Q: Which surface of the target, an ABM domain-containing protein, does this 63-residue minibinder cover?

A: It covers a helical stretch, a strand and the loop joining them. Every structure and effect described here is a prediction, and none rests on measured binding.

Q: Here is the target: MTAVAVLRARAGREAEMREQARSMVAASLAEPGCLSYRNYVDPDDPRAWVVVEEWETREAFEAHLASPHLARSLERTAELLDGPPELRVLTAAG

And here is the starting binder: MFRASIDEIELAGKPFYKLTIIIEDDDGNVETIFSIAPANPESRKNLDEFIKRNLRRYLRRRQ

Predicted complex (target, then binder):
């Protein structure tokens, strides 16, 4: 199961947003069912930050959404983002 | 089809809004878009605007 999150930083808050997003990696990788958790930058847009996540099951992903470290991250990044985060879920056919 | 809903959920003892947008094209392909934000009036306003932007994009594609 693949999830893609797109974050767009407010102008001038890019470094703060990136630091907060990076702090999620170790905790997310330690979660049961996390297969990968990778950050990407858009070389043409310094405000964009993309996370590509792989989860073993839908249940593992839903547990991630309920985690304390995600809740903390969402609170801390709310003032750093230019609009809400966009999350897409892609399901492999089999 | 374009469907959007906002639910209030509890994460780590605190309230959040969870937005779900479901888009189905004429071929039956389904796309799901989520967003999650702390539950407060500013976040709700931003989520409402996010829904409107996605609806406009969807309608332009079908014209």
């Amino acid at each position: 199961m693949t999830a893609v999150a797109v974050l767009r930083a407010r102008a001038g808050r890019e470094a703060e947003m990136r630091e907060q997003a990076r702090s999620m990696v170790a905790a997310s990788l330690a979660e049961p069912g996390c297969l990968s958790y990778r950050n990407y930058v858009d070389p043409d847009d310094p405000r964009a930050w993309v996370v590509v996540e792989e989860w073993e099951t839908r249940e593992a992903f839903e547990a991630h959404l309920a985690s304390p470290h995600l809740a903390r991250s969402l609170e801390r990044t709310a003032e750093l983002l230019d609009g809400p985060p966009e999350l897409r879920v892609l399901t492999a056919a089999g | 089809m374009f469907r959007a809903s906002i639910d209030e959920i509890e994460l780590a003892g605190k309230p959040f809004y969870k937005l779900t947008i479901i888009i189905e094209d004429d071929d039956g392909n389904v796309e799901t878009i989520f967003s999650i934000a702390p539950a407060n009036p500013e976040s709700r306003k931003n989520l409402d605007e996010f829904i409107k932007r996605n609806l406009r994009r969807y309608l332009r594609r079908r014209q």

What happens with E42R and S43F together, in the binder's helix?

A: Predicted affinity rises, and this mutant becomes the working design. S43 has no steady partner, whereas F43 lies against target A78, G83 and P84. R42 gives up a salt bridge with target R10, leaving two positive charges close together, but hydrogen bonds to the backbone of target L81. Better coverage of the loop may outweigh the repulsion, though neither replacement can be credited alone.

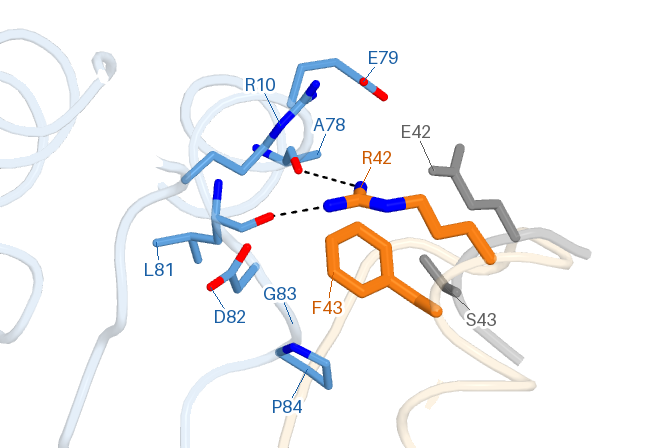
E42R and S43F near target R10, A78, L81, G83 and P84, with old side chains gray, new ones orange and target residues blue. Dashes in these pictures mark polar contacts in a single prediction; the description keeps to bonds found in a majority of the models.

Q: What about S35F, in the binder's third strand?

A: The modelled interface deteriorates sharply. Serine hydrogen bonds to the backbone of target P85, and with phenylalanine the binder cannot be placed reliably. The ring probably lacks room.

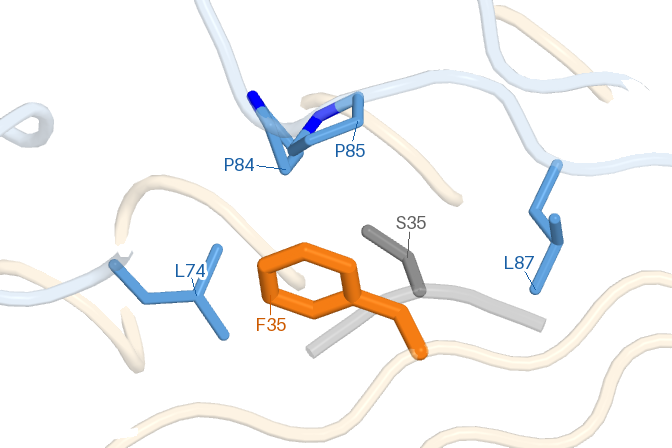
S35F beside target L74, P84, P85 and L87.

Q: And its neighbor, F34Y?

A: The modelled interaction gets stronger, so Y34 is carried forward. Like phenylalanine, it touches target F61, L65 and V89 and pairs its backbone with target L87. It adds hydrogen bonds to target R58 and E62, suggesting that the hydroxyl suits the charged rim of this hydrophobic patch.

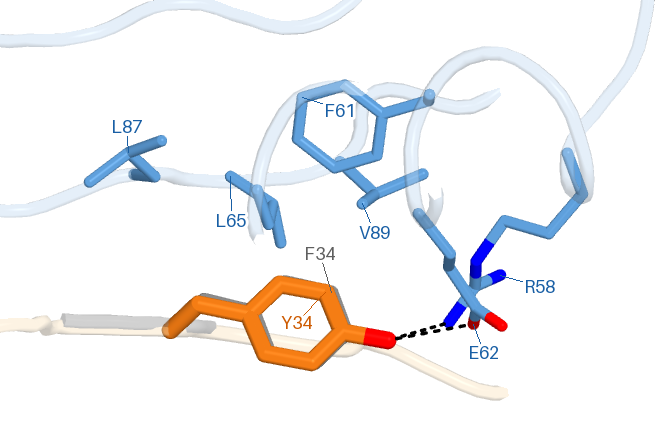
F34Y among target R58, F61, E62, L65, L87 and V89.

Q: How does F16L, in the second strand, fare?

A: Predicted affinity is much lower. The phenylalanine rests on target A71, L74 and E75, while leucine only grazes the first two. The smaller side chain seems to leave this helical surface poorly covered in this design.

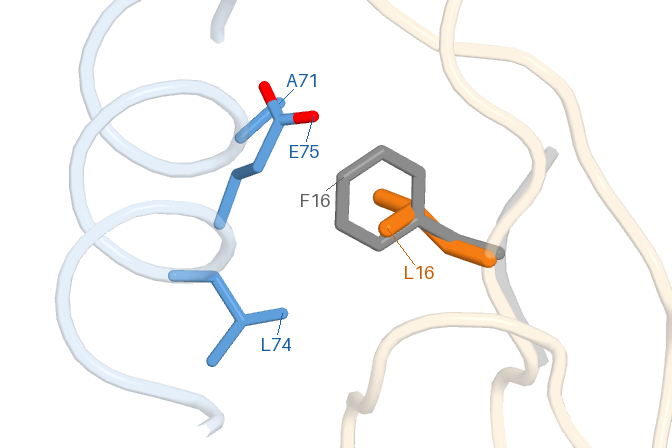
F16L facing target A71, L74 and E75.

Q: What does S35W do?

A: This mutant is expected to be a far weaker binder. No dependable bound arrangement emerges. Tryptophan is presumably too bulky for the spot where serine meets the backbone of target P85.

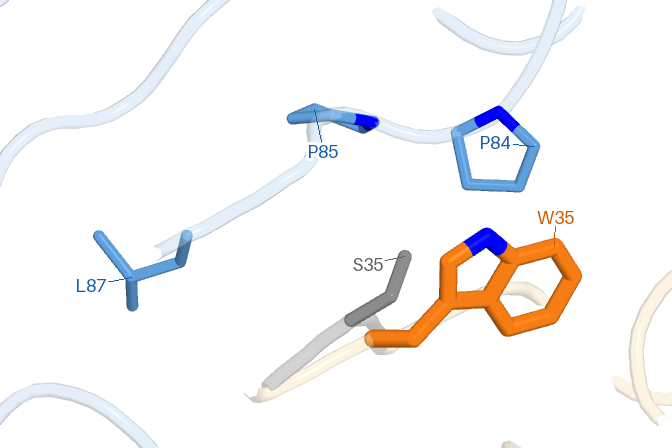
S35W beside target P84, P85 and L87.

Q: And V30T, early in the third strand?

A: Predicted affinity is about the same, and V30 stays. Both side chains merely brush target T91, so the added hydroxyl appears to have little to engage.

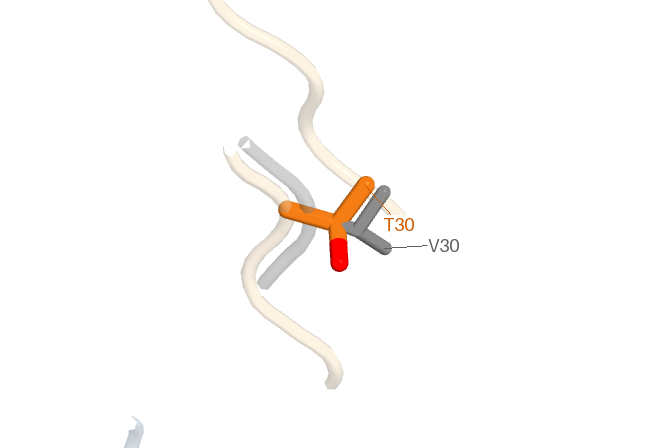
V30T, with no target residue near enough to draw.

Q: What comes of L11M, in the first strand?

A: The modelled interaction holds roughly level, and L11 is retained. Methionine keeps leucine's contacts with target A66 and A71 and also reaches L70. Meanwhile binder F43 loses target G83 and P84, which may cancel the gain.

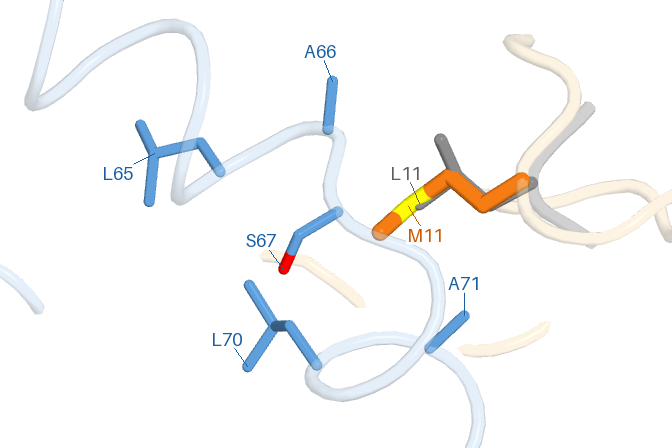
L11M near target A66, L70 and A71.

Q: How about S35A?

A: Predicted affinity hardly moves, so the working design keeps serine. Alanine loses the hydrogen bond to target P85 and instead touches target P84. Set beside the two aromatic replacements, this suggests that small size matters more here than the hydroxyl.

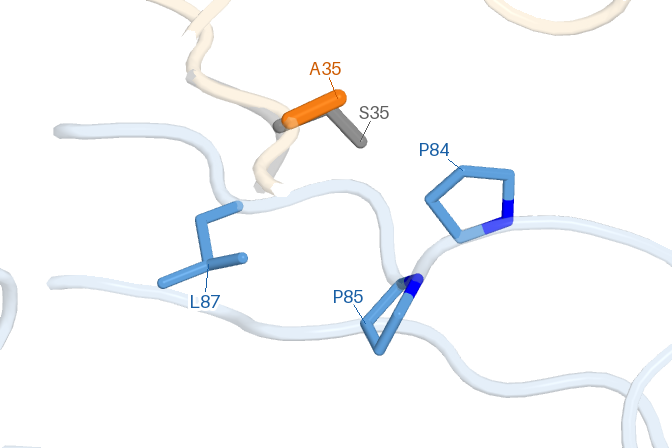
S35A beside target P84, P85 and L87.

Q: What if V30A and Y34K come together?

A: The modelled interaction gets much weaker. A30 loses a marginal contact with target T91. K34 keeps the backbone pairing and lies against target L87, but loses the packing on target F61, L65 and V89 and the hydrogen bonds to R58 and E62. The missing ring is the likelier cause, although neither replacement is examined alone.

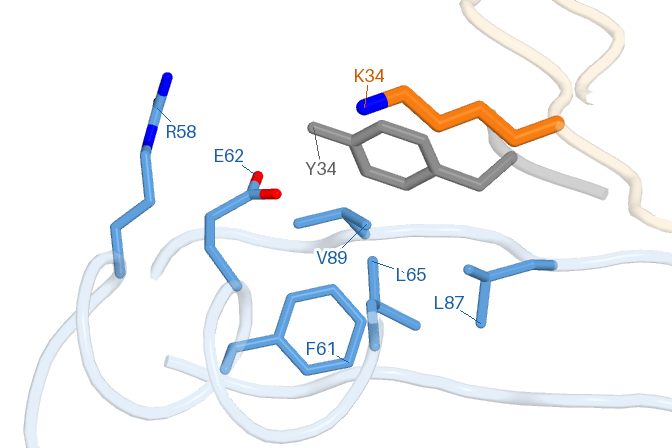
Y34K among target R58, F61, E62, L65, L87 and V89.

Q: And L47V, in the helix?

A: Predicted affinity falls. Leucine reaches target P84, while the shorter valine makes no lasting contact. Binder A37 and F43 lose that proline too, so L47 may support a whole nonpolar cluster around it.

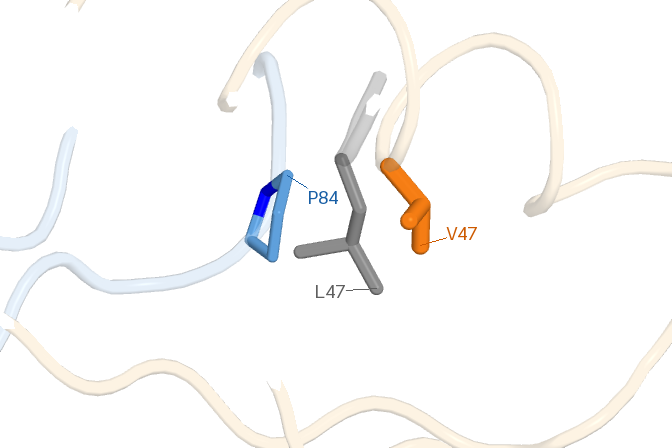
L47V near target P84.

Q: What does N54L do, farther along the helix?

A: The modelled interface is neither better nor worse overall, and N54 remains. Asparagine only skims target R88, and leucine finds no regular partner, as might be expected of a peripheral position.

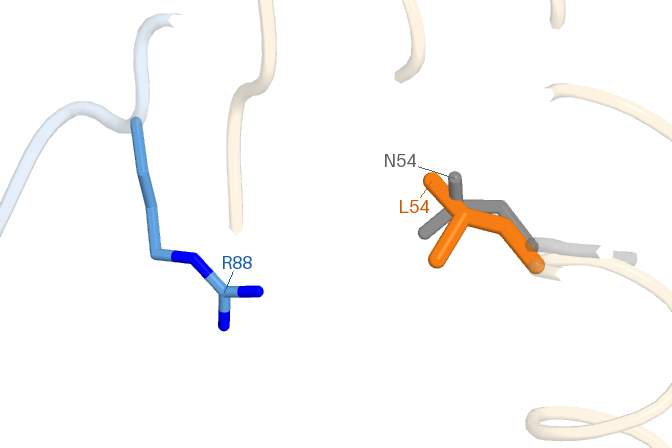
N54L near target R88.

Q: How does Y34E fare?

A: Predicted affinity falls steeply. The mutant has no trustworthy placement, so its contacts cannot be read. Glutamate removes the ring that covers target F61, L65 and V89 and could bring a negative charge near target E62, both plausible costs.

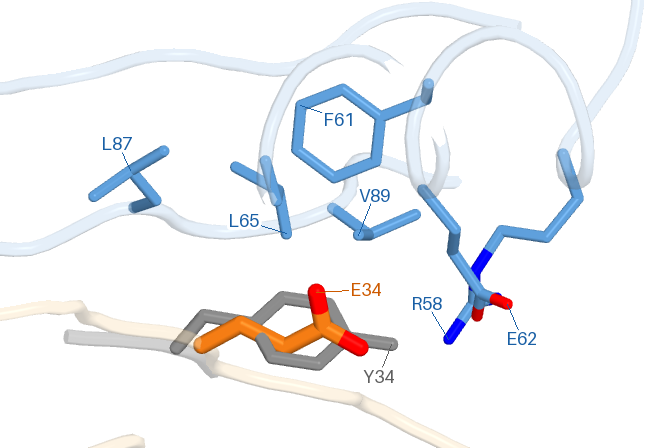
Y34E laid onto the earlier design's pose, among target R58, F61, E62, L65 and V89.

Q: What about F50M, in the helix?

A: The modelled interface improves, and M50 joins the working design. By this stage F50 lies only against target E86, whereas methionine spans P84 and E86. Its flexible chain may fit better where the target's loop becomes a strand. Binder R53 also gains a salt bridge with target E86, and binder I33 settles against the same residue.

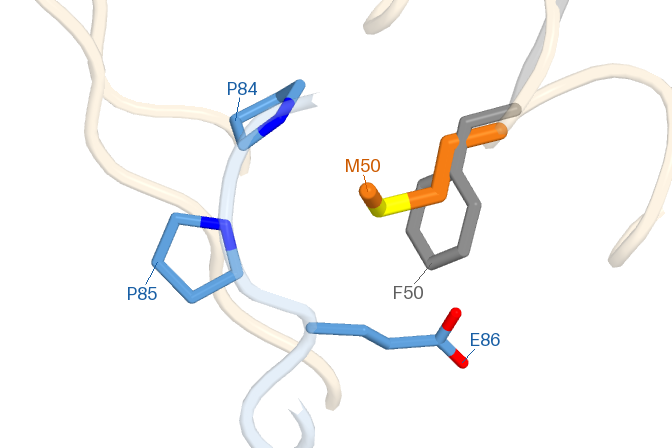
F50M alongside target P84, P85 and E86.

Q: And L11P combined with F16L?

A: Predicted affinity is essentially unchanged, and the pair is not adopted. P11 keeps the contacts with target A66 and A71. L16 lacks the ring's contact with target E75 but now sits properly against A71 and L74, while binder I9 gains target A66 and binder K14 gains target A71 and R72. These strands may resettle to compensate for the smaller side chain. Proline is not necessarily responsible, since the earlier F16L mutant also lacks M50.

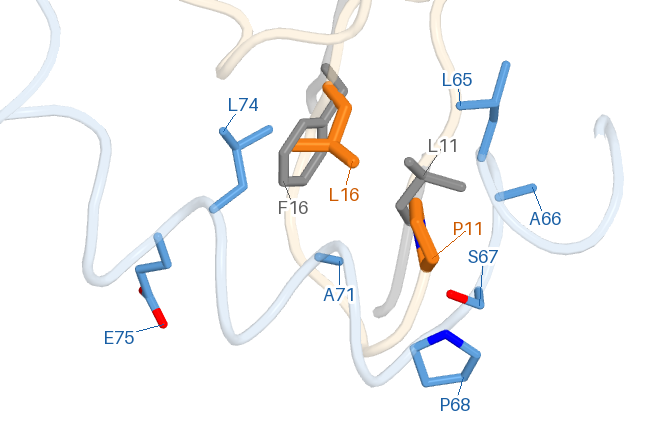
L11P and F16L facing target A66, A71, L74 and E75.

Q: What happens on going back with Y34F?

A: The modelled interaction stays about as strong, and tyrosine is kept. The hydrogen bonds to target R58 and E62 disappear, but the ring's packing and the backbone pairing persist. The ring therefore looks like the main contributor. The contacts do not explain why the hydroxyl helps earlier and matters little here.

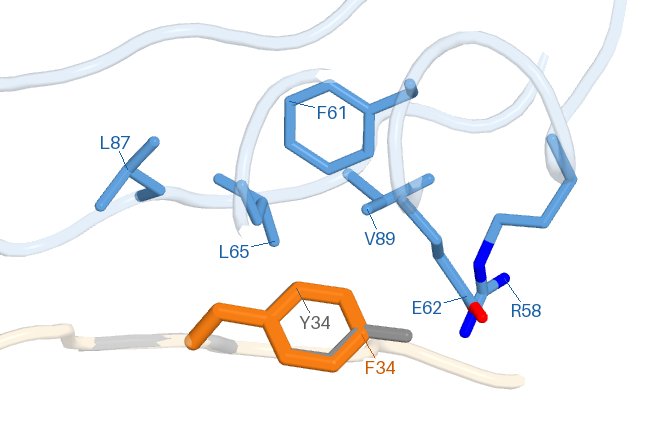
Y34F among target R58, F61, E62, L65, L87 and V89.

Q: How about M50V?

A: The mutant is expected to be a weaker binder. Valine still touches target E86 but no longer P84, probably because its short, branched side chain cannot span both.

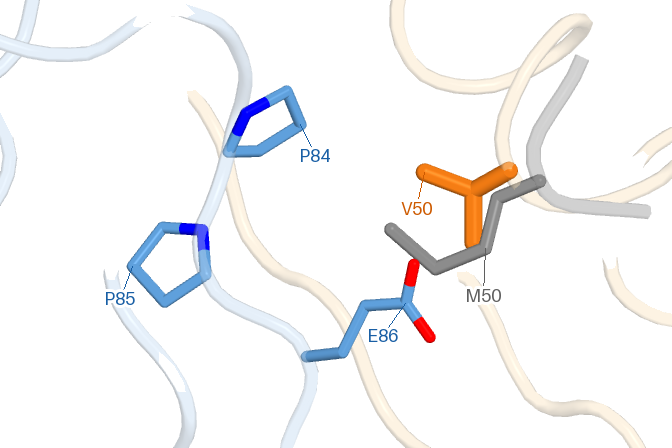
M50V alongside target P84, P85 and E86.

Q: And Y34E, now with M50 present?

A: Predicted affinity is plainly lower, though the drop is smaller than before. Glutamate retains the backbone pairing with target L87, touches L65 and forms a salt bridge with R58. However, it sits near the like-charged target E62 and loses F61 and V89. The salt bridge apparently cannot make up for those costs.

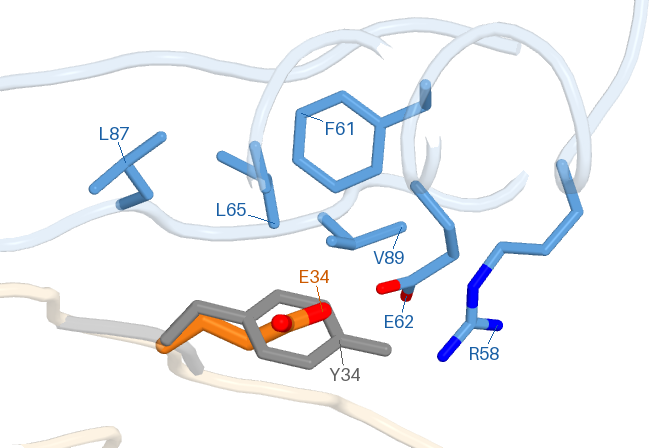
Y34E among target R58, F61, E62, L65, L87 and V89.

Q: Which design comes out best overall?

A: The one carrying F34Y, E42R, S43F and F50M. Its predicted affinity is far higher than that of the starting binder, and its interface is modelled with confidence.

Its sequence is: MFRASIDEIELAGKPFYKLTIIIEDDDGNVETIYSIAPANPRFRKNLDEMIKRNLRRYLRRRQ

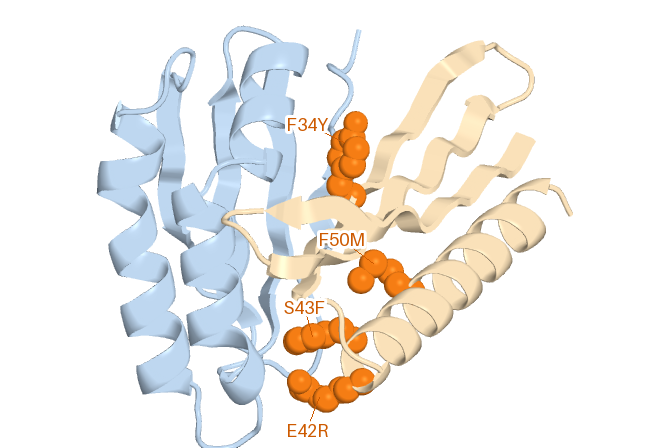
The whole final complex, with the target pale blue, the binder pale orange and the side chains changed by F34Y, E42R, S43F and F50M as orange spheres.

Q: So what does this target want from a binder?

A: The predictions favor a strand that pairs with the target's own, through backbone hydrogen bonds from binder T32 and Y34 to target V89 and L87. Binder position 34 does best with an aromatic ring over target F61, L65 and V89, and position 35 with a small residue such as serine or alanine.

Around target P84, they favor nonpolar side chains with enough reach: leucine at binder position 47 and methionine at 50. Binder R42 and F43 help as a pair along the same loop. Over the target's helical stretch, binder F16 is the safer choice, since leucine is tolerated only alongside other changes. Binder positions 11, 30 and 54 look more forgiving.

The predictions argue against bulky rings at binder position 35, charged side chains in place of the ring at 34, and shortening 47 or 50 to valine.